Designing an antibody Fv against a PilZ domain-containing protein

The surface this antibody covers is a stretch of beta strands and neighboring loops on a PilZ domain-containing protein from a Gammaproteobacteria bacterium. It mixes aromatic and aliphatic side chains with several acidic ones. Every structure and every effect on binding described here is computed, and none has been measured.

Target sequence: MQMSATENSTQEMRGHSRVEVSEVIRVINRQTGMELGRLVNISDEGFMLLGSQPVSEDNILQLSLEFESGENNTSPIQIGVESLWCHSSNDQTQYWSGFYIIDISDEDLERVRHLTG

Starting Fv, heavy and light variable domains: VH: EVQLQESGPSLVKPSQTLSLTCSVTGDSVTSDFWSWIRKFPGNKLEYMGYISKLGRTYYHPSLKSRISITRDTSKNQYYLQLNSVTTEDTATYYCASSRRDVWGAGTTVTVSS VL: DIVLTQSPATLSVTPGDSVSLSCRASQSVEIMLHWYQQKSHESPRLLIKYTNELLSGIPSRFSGSGSGTDFTLSINSVETEDFGMYFCQQTFLEPLTFGGGTKLEIK

Computed backbone of the complex, before any changes:
Amino acid sequence: MQMSATENSTQEMRGHSRVEVSEVIRVINRQTGMELGRLVNISDEGFMLLGSQPVSEDNILQLSLEFESGENNTSPIQIGVESLWCHSSNDQTQYWSGFYIIDISDEDLERVRHLTG
Amino acid sequence: EVQLQESGPSLVKPSQTLSLTCSVTGDSVTSDFWSWIRKFPGNKLEYMGYISKLGRTYYHPSLKSRISITRDTSKNQYYLQLNSVTTEDTATYYCASSRRDVWGAGTTVTVSS
Amino acid sequence: DIVLTQSPATLSVTPGDSVSLSCRASQSVEIMLHWYQQKSHESPRLLIKYTNELLSGIPSRFSGSGSGTDFTLSINSVETEDFGMYFCQQTFLEPLTFGGGTKLEIK
């Protein structure tokens, strides 16, 4: 069995399921300032992004989820993650990558949960 | 080399709790996402849930009121508990490693009076 | 829930034939579509992950293609060891779901 884009669970309540993201949310590496791609699905355990460059697996990264303007809450969500997998298109112009959230503030976790629904 | 082995009863009565153990060798139970999958008569597969590297759990919505997945790091095992079983829970149960593509051999559980 | 519909339900072929097995998703799963083989009395075996990525040790006669909602597992020149059940699985959204399977059997 292959792991989902993210594996998600909590010990508290049921219903924390991964959902597709319809709005544009950019994923930025906070340590380098580089954009890794845009968010395509998310849960409170992790997410998947689509970008133009590969992401190495099994690394700890400090990322920022950045929203487009026009919402009342436009501050970035700050997260520490582990990169789990990366898959390239045949022509190597697109890369899908999956991440596991390992460090997030309670406030930002609630913001992620609001995105899921 | 990672190996998984299921163990537990092969027969459980309706309304009882089904309890299964997956023994993990060759890797730590905290180093991967560990899943339970079942296959019903008629070759239908259902992904039941997992326990993550940090010990968080995910459960299939249809099972969430009666399923529990836990682990014991000292024994390097993880567990499935399914409450209030009915004959519709008769299936072959597999434990599996999500990132290693390794499955146990499966254990068949019949729910019958 | 994302429904995966596999067709045909049964595919009867002679060794040496080339075949294609279909998996159609009720909504886009991006590239998060995987193929398993299960022979009698065995556990499932992952053949292809992420639509087209062949696992180490799987014969090159197996290949995968598609994206979004329409996916294909192709077997070029079926061998006797290939007979059995084939399942697709999506891991894009929860709940994670499997297709109903295609039985590949000898004609």

Residues are numbered sequentially along each chain, without an antibody numbering scheme. At the start, the heavy-chain loops lie over target Glu45, Glu82, Leu84 and Tyr100, while the light-chain loops cover target Ser17 to Glu20, Asn41, Met48, Trp85, His87 and Trp96. Each trial is compared with the baseline, the best design so far.

Trial 1. Heavy-chain Y50A+R56M is strongly disfavored by the calculation. In CDR-H2, Tyr50 only grazes target Thr6 and Glu45, while Arg56 packs against Glu45 and forms a salt bridge with it. The variant has no reliable pose. Removing both a ring and a positive charge beside this glutamate may be the cause, but the two mutations cannot be separated.

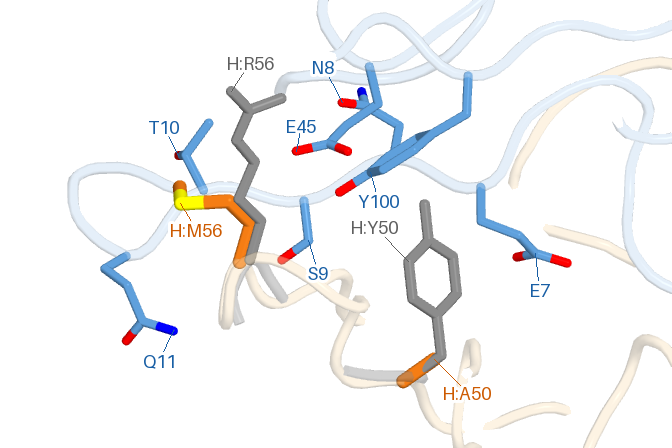
Heavy-chain Y50A+R56M laid onto the earlier design's pose near target Glu45 and Tyr100, with old side chains gray, new ones orange and target residues blue. Throughout, dashed lines are the polar contacts of just the one model drawn; some don't hold up in repeat predictions, and the text doesn't count them.

Trial 2. With heavy-chain G55I plus light-chain F92L, computed binding drops sharply. Heavy-chain Gly55 has no steady target contact, whereas light-chain Phe92, in CDR-L3, rests on target Glu20, Asn41 and Met48. The variant cannot be placed with confidence. Leucine may cover that patch less well, or a branched residue may strain CDR-H2 where glycine allowed freedom.

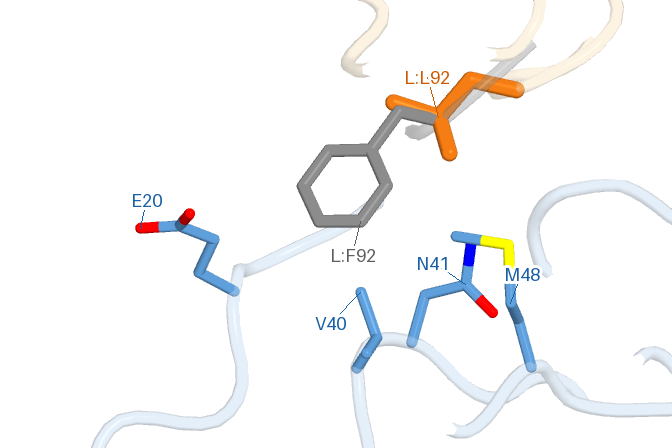
Light-chain F92L with target Glu20, Val40, Asn41 and Met48.

Trial 3. Light-chain I31W comes out far behind in the prediction. Ile31, in CDR-L1, packs against target His87 and Trp96, and with tryptophan no dependable pose emerges. This single mutation suggests that the space beside those two rings cannot take such a bulky side chain.

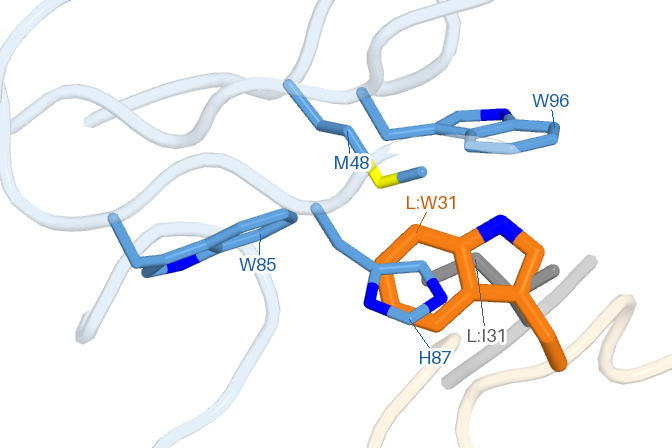
Light-chain I31W with target Met48, Trp85, His87 and Trp96.

Trial 4. Heavy-chain Y59D+D101H leaves computed binding about level. Position 59, in CDR-H2, makes no steady contact with either side chain, and position 101, in CDR-H3, loses only a faint touch on target Met1 and Gln2. The pose shifts, bringing light-chain Glu30 and Phe92 against target Val40 without a net gain. The baseline stays.

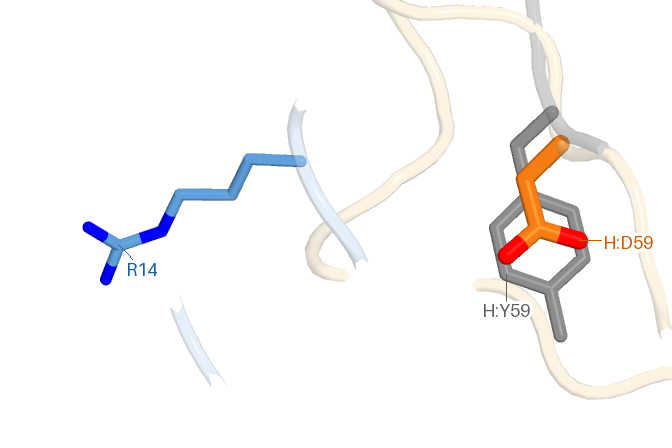
Heavy-chain Y59D with target Arg14.

Trial 5. Light-chain Y50L+L93D makes the modelled interaction weaker. In CDR-L2, Leu50 still packs on target Trp85 and His87 but lacks the backbone hydrogen bond to His87. In CDR-L3, Asp93 leaves target Val19 and Glu20 for Gly15, plausibly because a carboxylate suits neither a hydrophobic nor an acidic neighbor. As the pose shifts, heavy-chain Arg99 also loses its salt bridge to target Asp58.

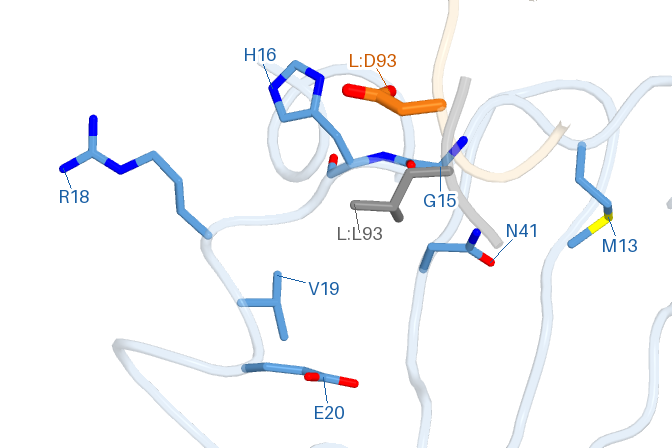
Light-chain L93D with target Gly15, Val19 and Glu20.

Trial 6. Heavy-chain Y59G is favored by the calculation and becomes the baseline. Tyr59 has no steady target contact, and glycine merely brushes target Met13. The changes lie elsewhere: the pose shifts, heavy-chain Thr57 packs on Met13, and light-chain Glu94 gains a backbone-to-backbone hydrogen bond with target Arg18. The benefit therefore seems indirect, though the contacts do not show how glycine brings it about.

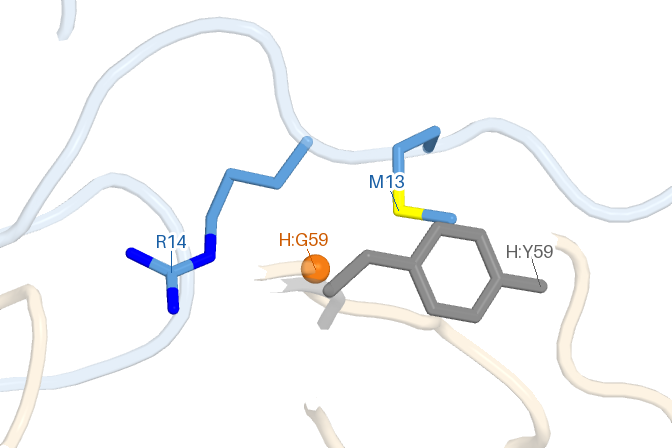
Heavy-chain Y59G with target Met13 and Arg14.

Trial 7. Computed binding goes down with heavy-chain R56K. In the new baseline, Arg56 forms a salt bridge with target Glu45, packs on it and Tyr100, and hydrogen bonds to Tyr100 and the Ile101 backbone. Lysine gives all this up to pair with target Glu12. Charge alone is apparently insufficient, as arginine's broad guanidinium group can serve several partners at once.

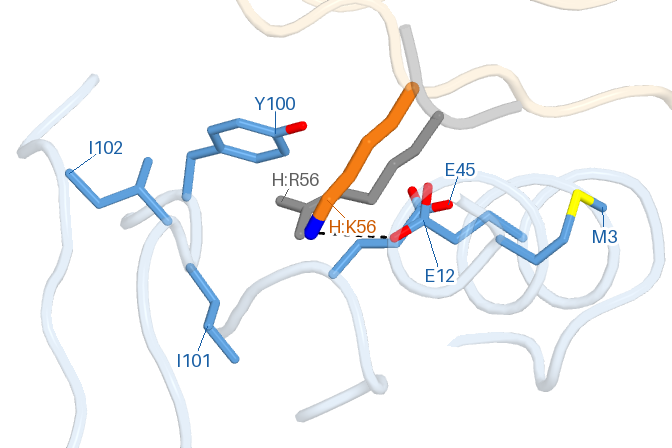
Heavy-chain R56K with target Glu12, Glu45, Tyr100 and Ile101.

Trial 8. Heavy-chain K53N plus light-chain I31F makes the modelled interaction much weaker. The short, neutral heavy-chain Asn53 loses the salt bridge to target Glu82, and its CDR-H2 neighbors Ser52 and Leu54 lose hydrogen bonds to target Tyr100. Light-chain Phe31 keeps isoleucine's partners, target His87 and Trp96, but again puts a ring there. Either mutation could contribute.

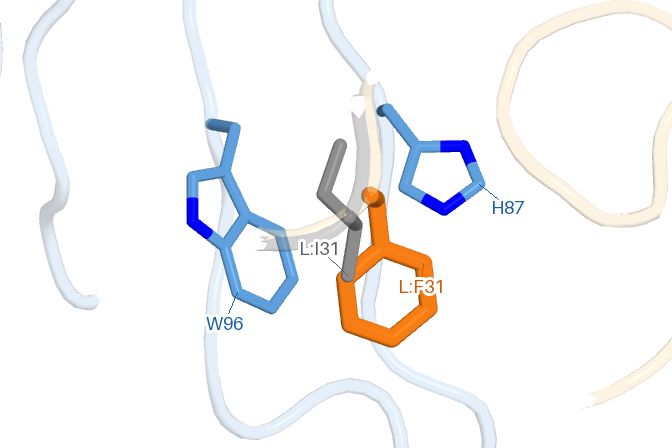
Light-chain I31F with target His87 and Trp96.

Trial 9. Heavy-chain K53R plus light-chain M32F comes out behind in the prediction. Heavy-chain Arg53 preserves lysine's contacts with target Glu82 and Tyr100. Light-chain Phe32, in CDR-L1, adds target Trp96 to methionine's partners, Met48 and Trp85, but light-chain Glu30 loses its hydrogen bond to Trp96 and light-chain Tyr50 comes off Trp85. The rigid ring may be disturbing its neighbors, although it is not tested alone.

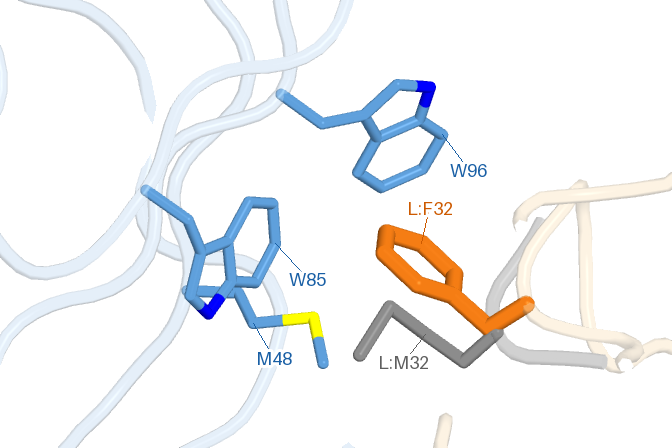
Light-chain M32F with target Met48, Trp85 and Trp96.

Trial 10. The calculation disfavors heavy-chain L54T plus light-chain F92W. Heavy-chain Thr54 stays on target Tyr100 but loses leucine's contact with Ile102. Light-chain Trp92 reaches target Val40 and Trp96 and hydrogen bonds to Glu20, while light-chain Glu30 and Glu94 lose hydrogen bonds to target Trp96 and Arg18, respectively. A larger ring's extra contacts can be accompanied by losses nearby.

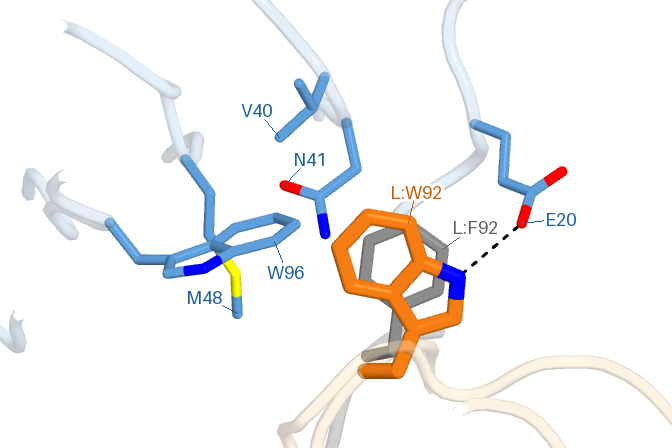
Light-chain F92W with target Glu20, Val40, Asn41, Met48 and Trp96.

Trial 11. With heavy-chain S52D plus light-chain E30Q, computed binding goes up, and both mutations are carried forward. Light-chain Gln30 loses a hydrogen bond to target Trp96, but packs on Met48 and removes a like-charge approach to Glu20. Heavy-chain Asp52 keeps serine's hold on target Tyr100, and heavy-chain Lys53 gains a backbone hydrogen bond to it. However, Asp52 sits near target Glu45, which loses its salt bridge with heavy-chain Arg56. Relief of repulsion at Glu20 is a plausible benefit, but neither mutation can be credited alone.

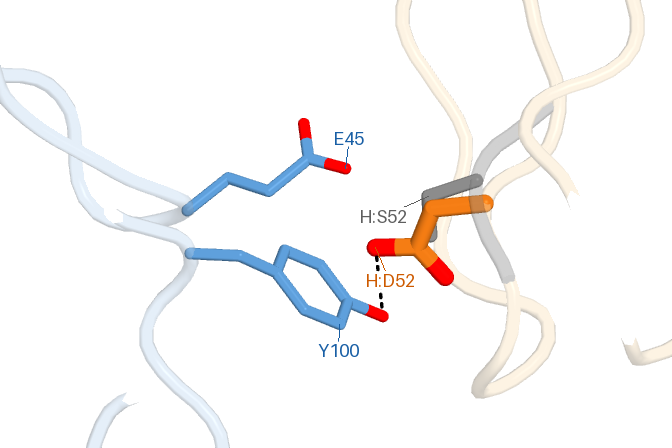
Heavy-chain S52D with target Glu45 and Tyr100.

Trial 12. Light-chain I31E+E53D makes little difference to the prediction, so the baseline stands. Glu31 leaves target His87 for Ser89 and Asn90, hydrogen bonding to the Asn90 backbone and to Trp96. The shorter Asp53, in CDR-L2, packs on His87 instead of hydrogen bonding to it. Heavy-chain hydrogen bonds to target Tyr100 are lost too, so gains and losses may cancel. Position 31 evidently need not be hydrophobic.

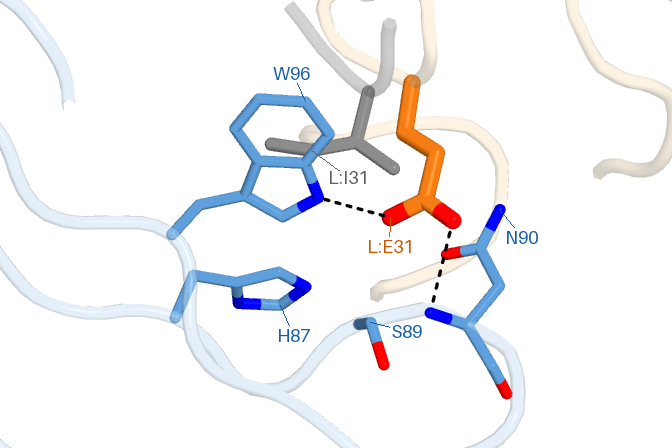
Light-chain I31E with target His87, Ser89, Asn90 and Trp96.

Trial 13. Heavy-chain Y58H plus light-chain I31Y falls far behind in the prediction. In CDR-H2, His58 transfers tyrosine's packing and hydrogen bond from target Ser17 to Glu45, and heavy-chain Asp52 loses its hydrogen bond to target Tyr100. Light-chain Tyr31 still touches target His87 and Trp96. Its contacts do not explain the drop, but an aromatic residue at 31 once more accompanies a large loss.

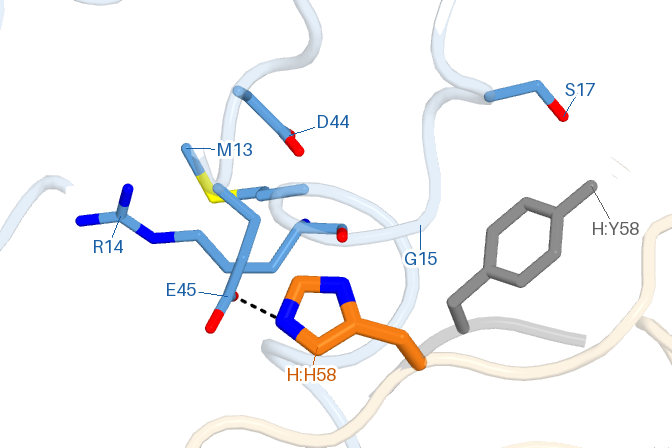
Heavy-chain Y58H with target Ser17 and Glu45.

Trial 14. The modelled interaction gets stronger with heavy-chain F33K+K53R, which becomes the baseline. In CDR-H1, Phe33 packs on target Glu45 and Tyr100; lysine instead forms a salt bridge with Glu45, despite lying near target Arg18. This may also ease the repulsion between Glu45 and heavy-chain Asp52. Arg53 retains lysine's contacts, and light-chain Gln30 gains a hydrogen bond to target Trp96. The new salt bridge is the likelier benefit, though it is not isolated.

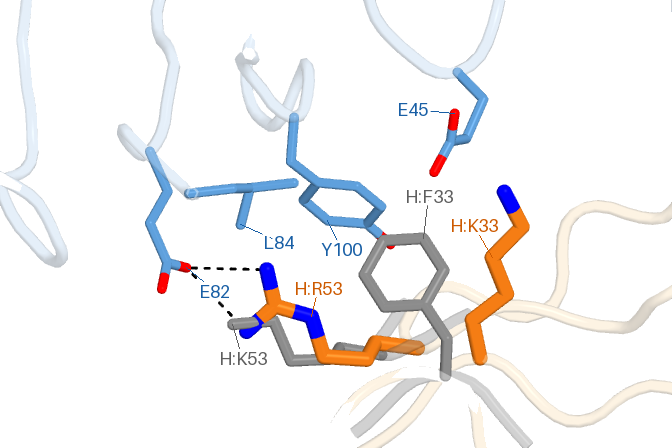
Heavy-chain F33K+K53R with target Glu45, Glu82, Leu84 and Tyr100.

Trial 15. Heavy-chain G59F plus light-chain E53A leaves the modelled interaction essentially unchanged and is not kept. Heavy-chain Phe59 packs on target Glu12 and Arg14, while heavy-chain Thr57, Ile67 and Ile69 stop packing on target Met13. Light-chain Ala53 gives up a hydrogen bond to target His87, but light-chain Asn52 supplies one. Both look like even exchanges, so small size cannot be a strict requirement at heavy-chain 59.

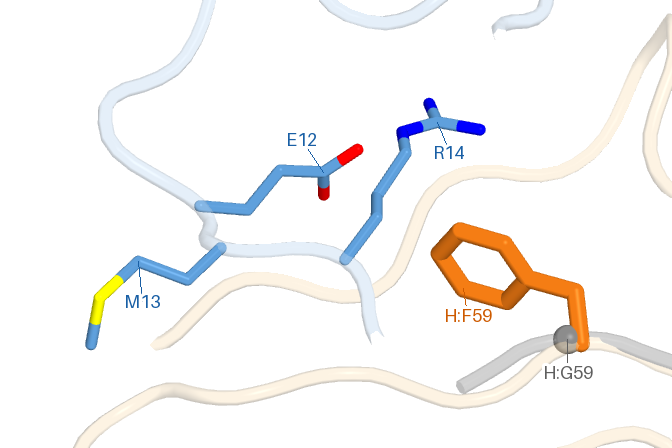
Heavy-chain G59F with target Glu12, Met13 and Arg14.

Trial 16. Heavy-chain Y50K sends computed binding far down. Tyr50 packs on target Glu45, and lysine replaces that packing with a salt bridge, while light-chain Glu94 ends up near the same glutamate. Heavy-chain Lys33 already pairs with Glu45, so another cation may add little. Together with trial 1, this suggests that the tyrosine ring provides support that an ion pair cannot replace.

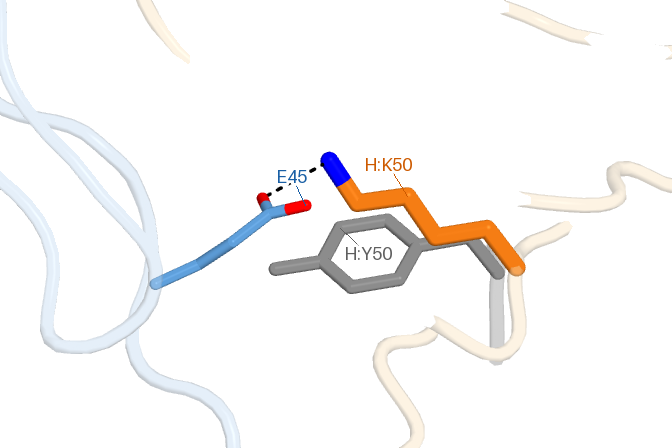
Heavy-chain Y50K with target Glu45.

Trial 17. Heavy-chain R53S plus light-chain I31Q is disfavored by the calculation. Heavy-chain Ser53 loses the salt bridge to target Glu82 and only skims Tyr100, and heavy-chain Leu54 and Arg56 lose their hydrogen bonds to that tyrosine. Light-chain Gln31 gives up target Trp85 but hydrogen bonds to His87. As in trial 8, a short, neutral residue at 53 accompanies a looser hold on Tyr100, making it the likelier cause.

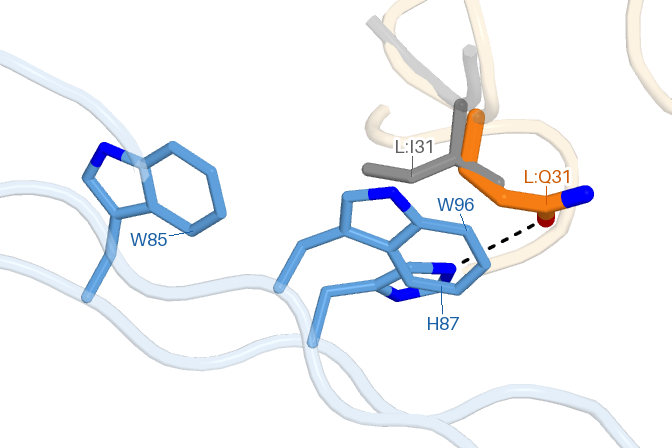
Light-chain I31Q with target Trp85, His87 and Trp96.

The best design overall is the baseline from trial 14, carrying heavy-chain F33K+S52D+K53R+Y59G and light-chain E30Q. It comes out far ahead of the start in the prediction, with a confidently modelled interface.

Final Fv: VH: EVQLQESGPSLVKPSQTLSLTCSVTGDSVTSDKWSWIRKFPGNKLEYMGYIDRLGRTYGHPSLKSRISITRDTSKNQYYLQLNSVTTEDTATYYCASSRRDVWGAGTTVTVSS VL: DIVLTQSPATLSVTPGDSVSLSCRASQSVQIMLHWYQQKSHESPRLLIKYTNELLSGIPSRFSGSGSGTDFTLSINSVETEDFGMYFCQQTFLEPLTFGGGTKLEIK

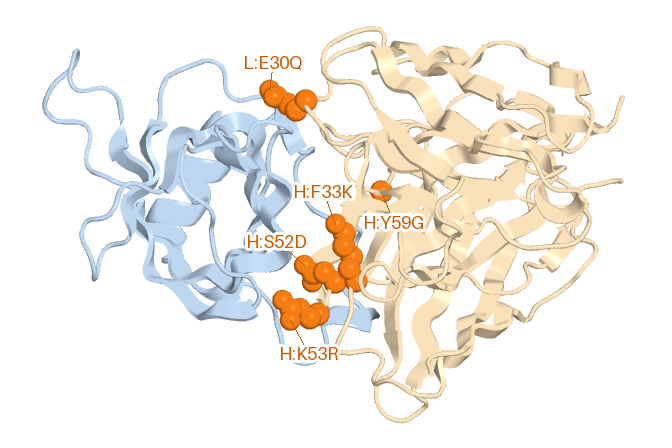
The whole final complex, with the target pale blue, the binder pale orange and side chains that differ from the start as orange spheres.

On the heavy-chain side, the predictions favor a CDR-H2 that surrounds target Tyr100, with a long cation at 53 reaching target Glu82 and arginine at 56 offering several hydrogen bonds. Beside target Glu45, they favor retaining heavy-chain Tyr50, and the best design pairs that glutamate with heavy-chain Lys33. Heavy-chain 59 accepts varied side chains, with glycine favored over the original tyrosine.

On the light-chain side, the favored design covers target Met48, Trp85, His87 and Trp96 with neutral Gln30, Ile31, flexible Met32 and Tyr50. Light-chain Phe92 and Leu93 pack around target Glu20, and light-chain Glu94 hydrogen bonds to the target Arg18 backbone. The predictions argue most clearly against aromatic rings at light-chain 31 and lysine at heavy-chain 50 or 56. Paired mutations also caution against short, neutral residues at heavy-chain 53, acidic ones near target Glu20, and larger rings at light-chain 32 or 92.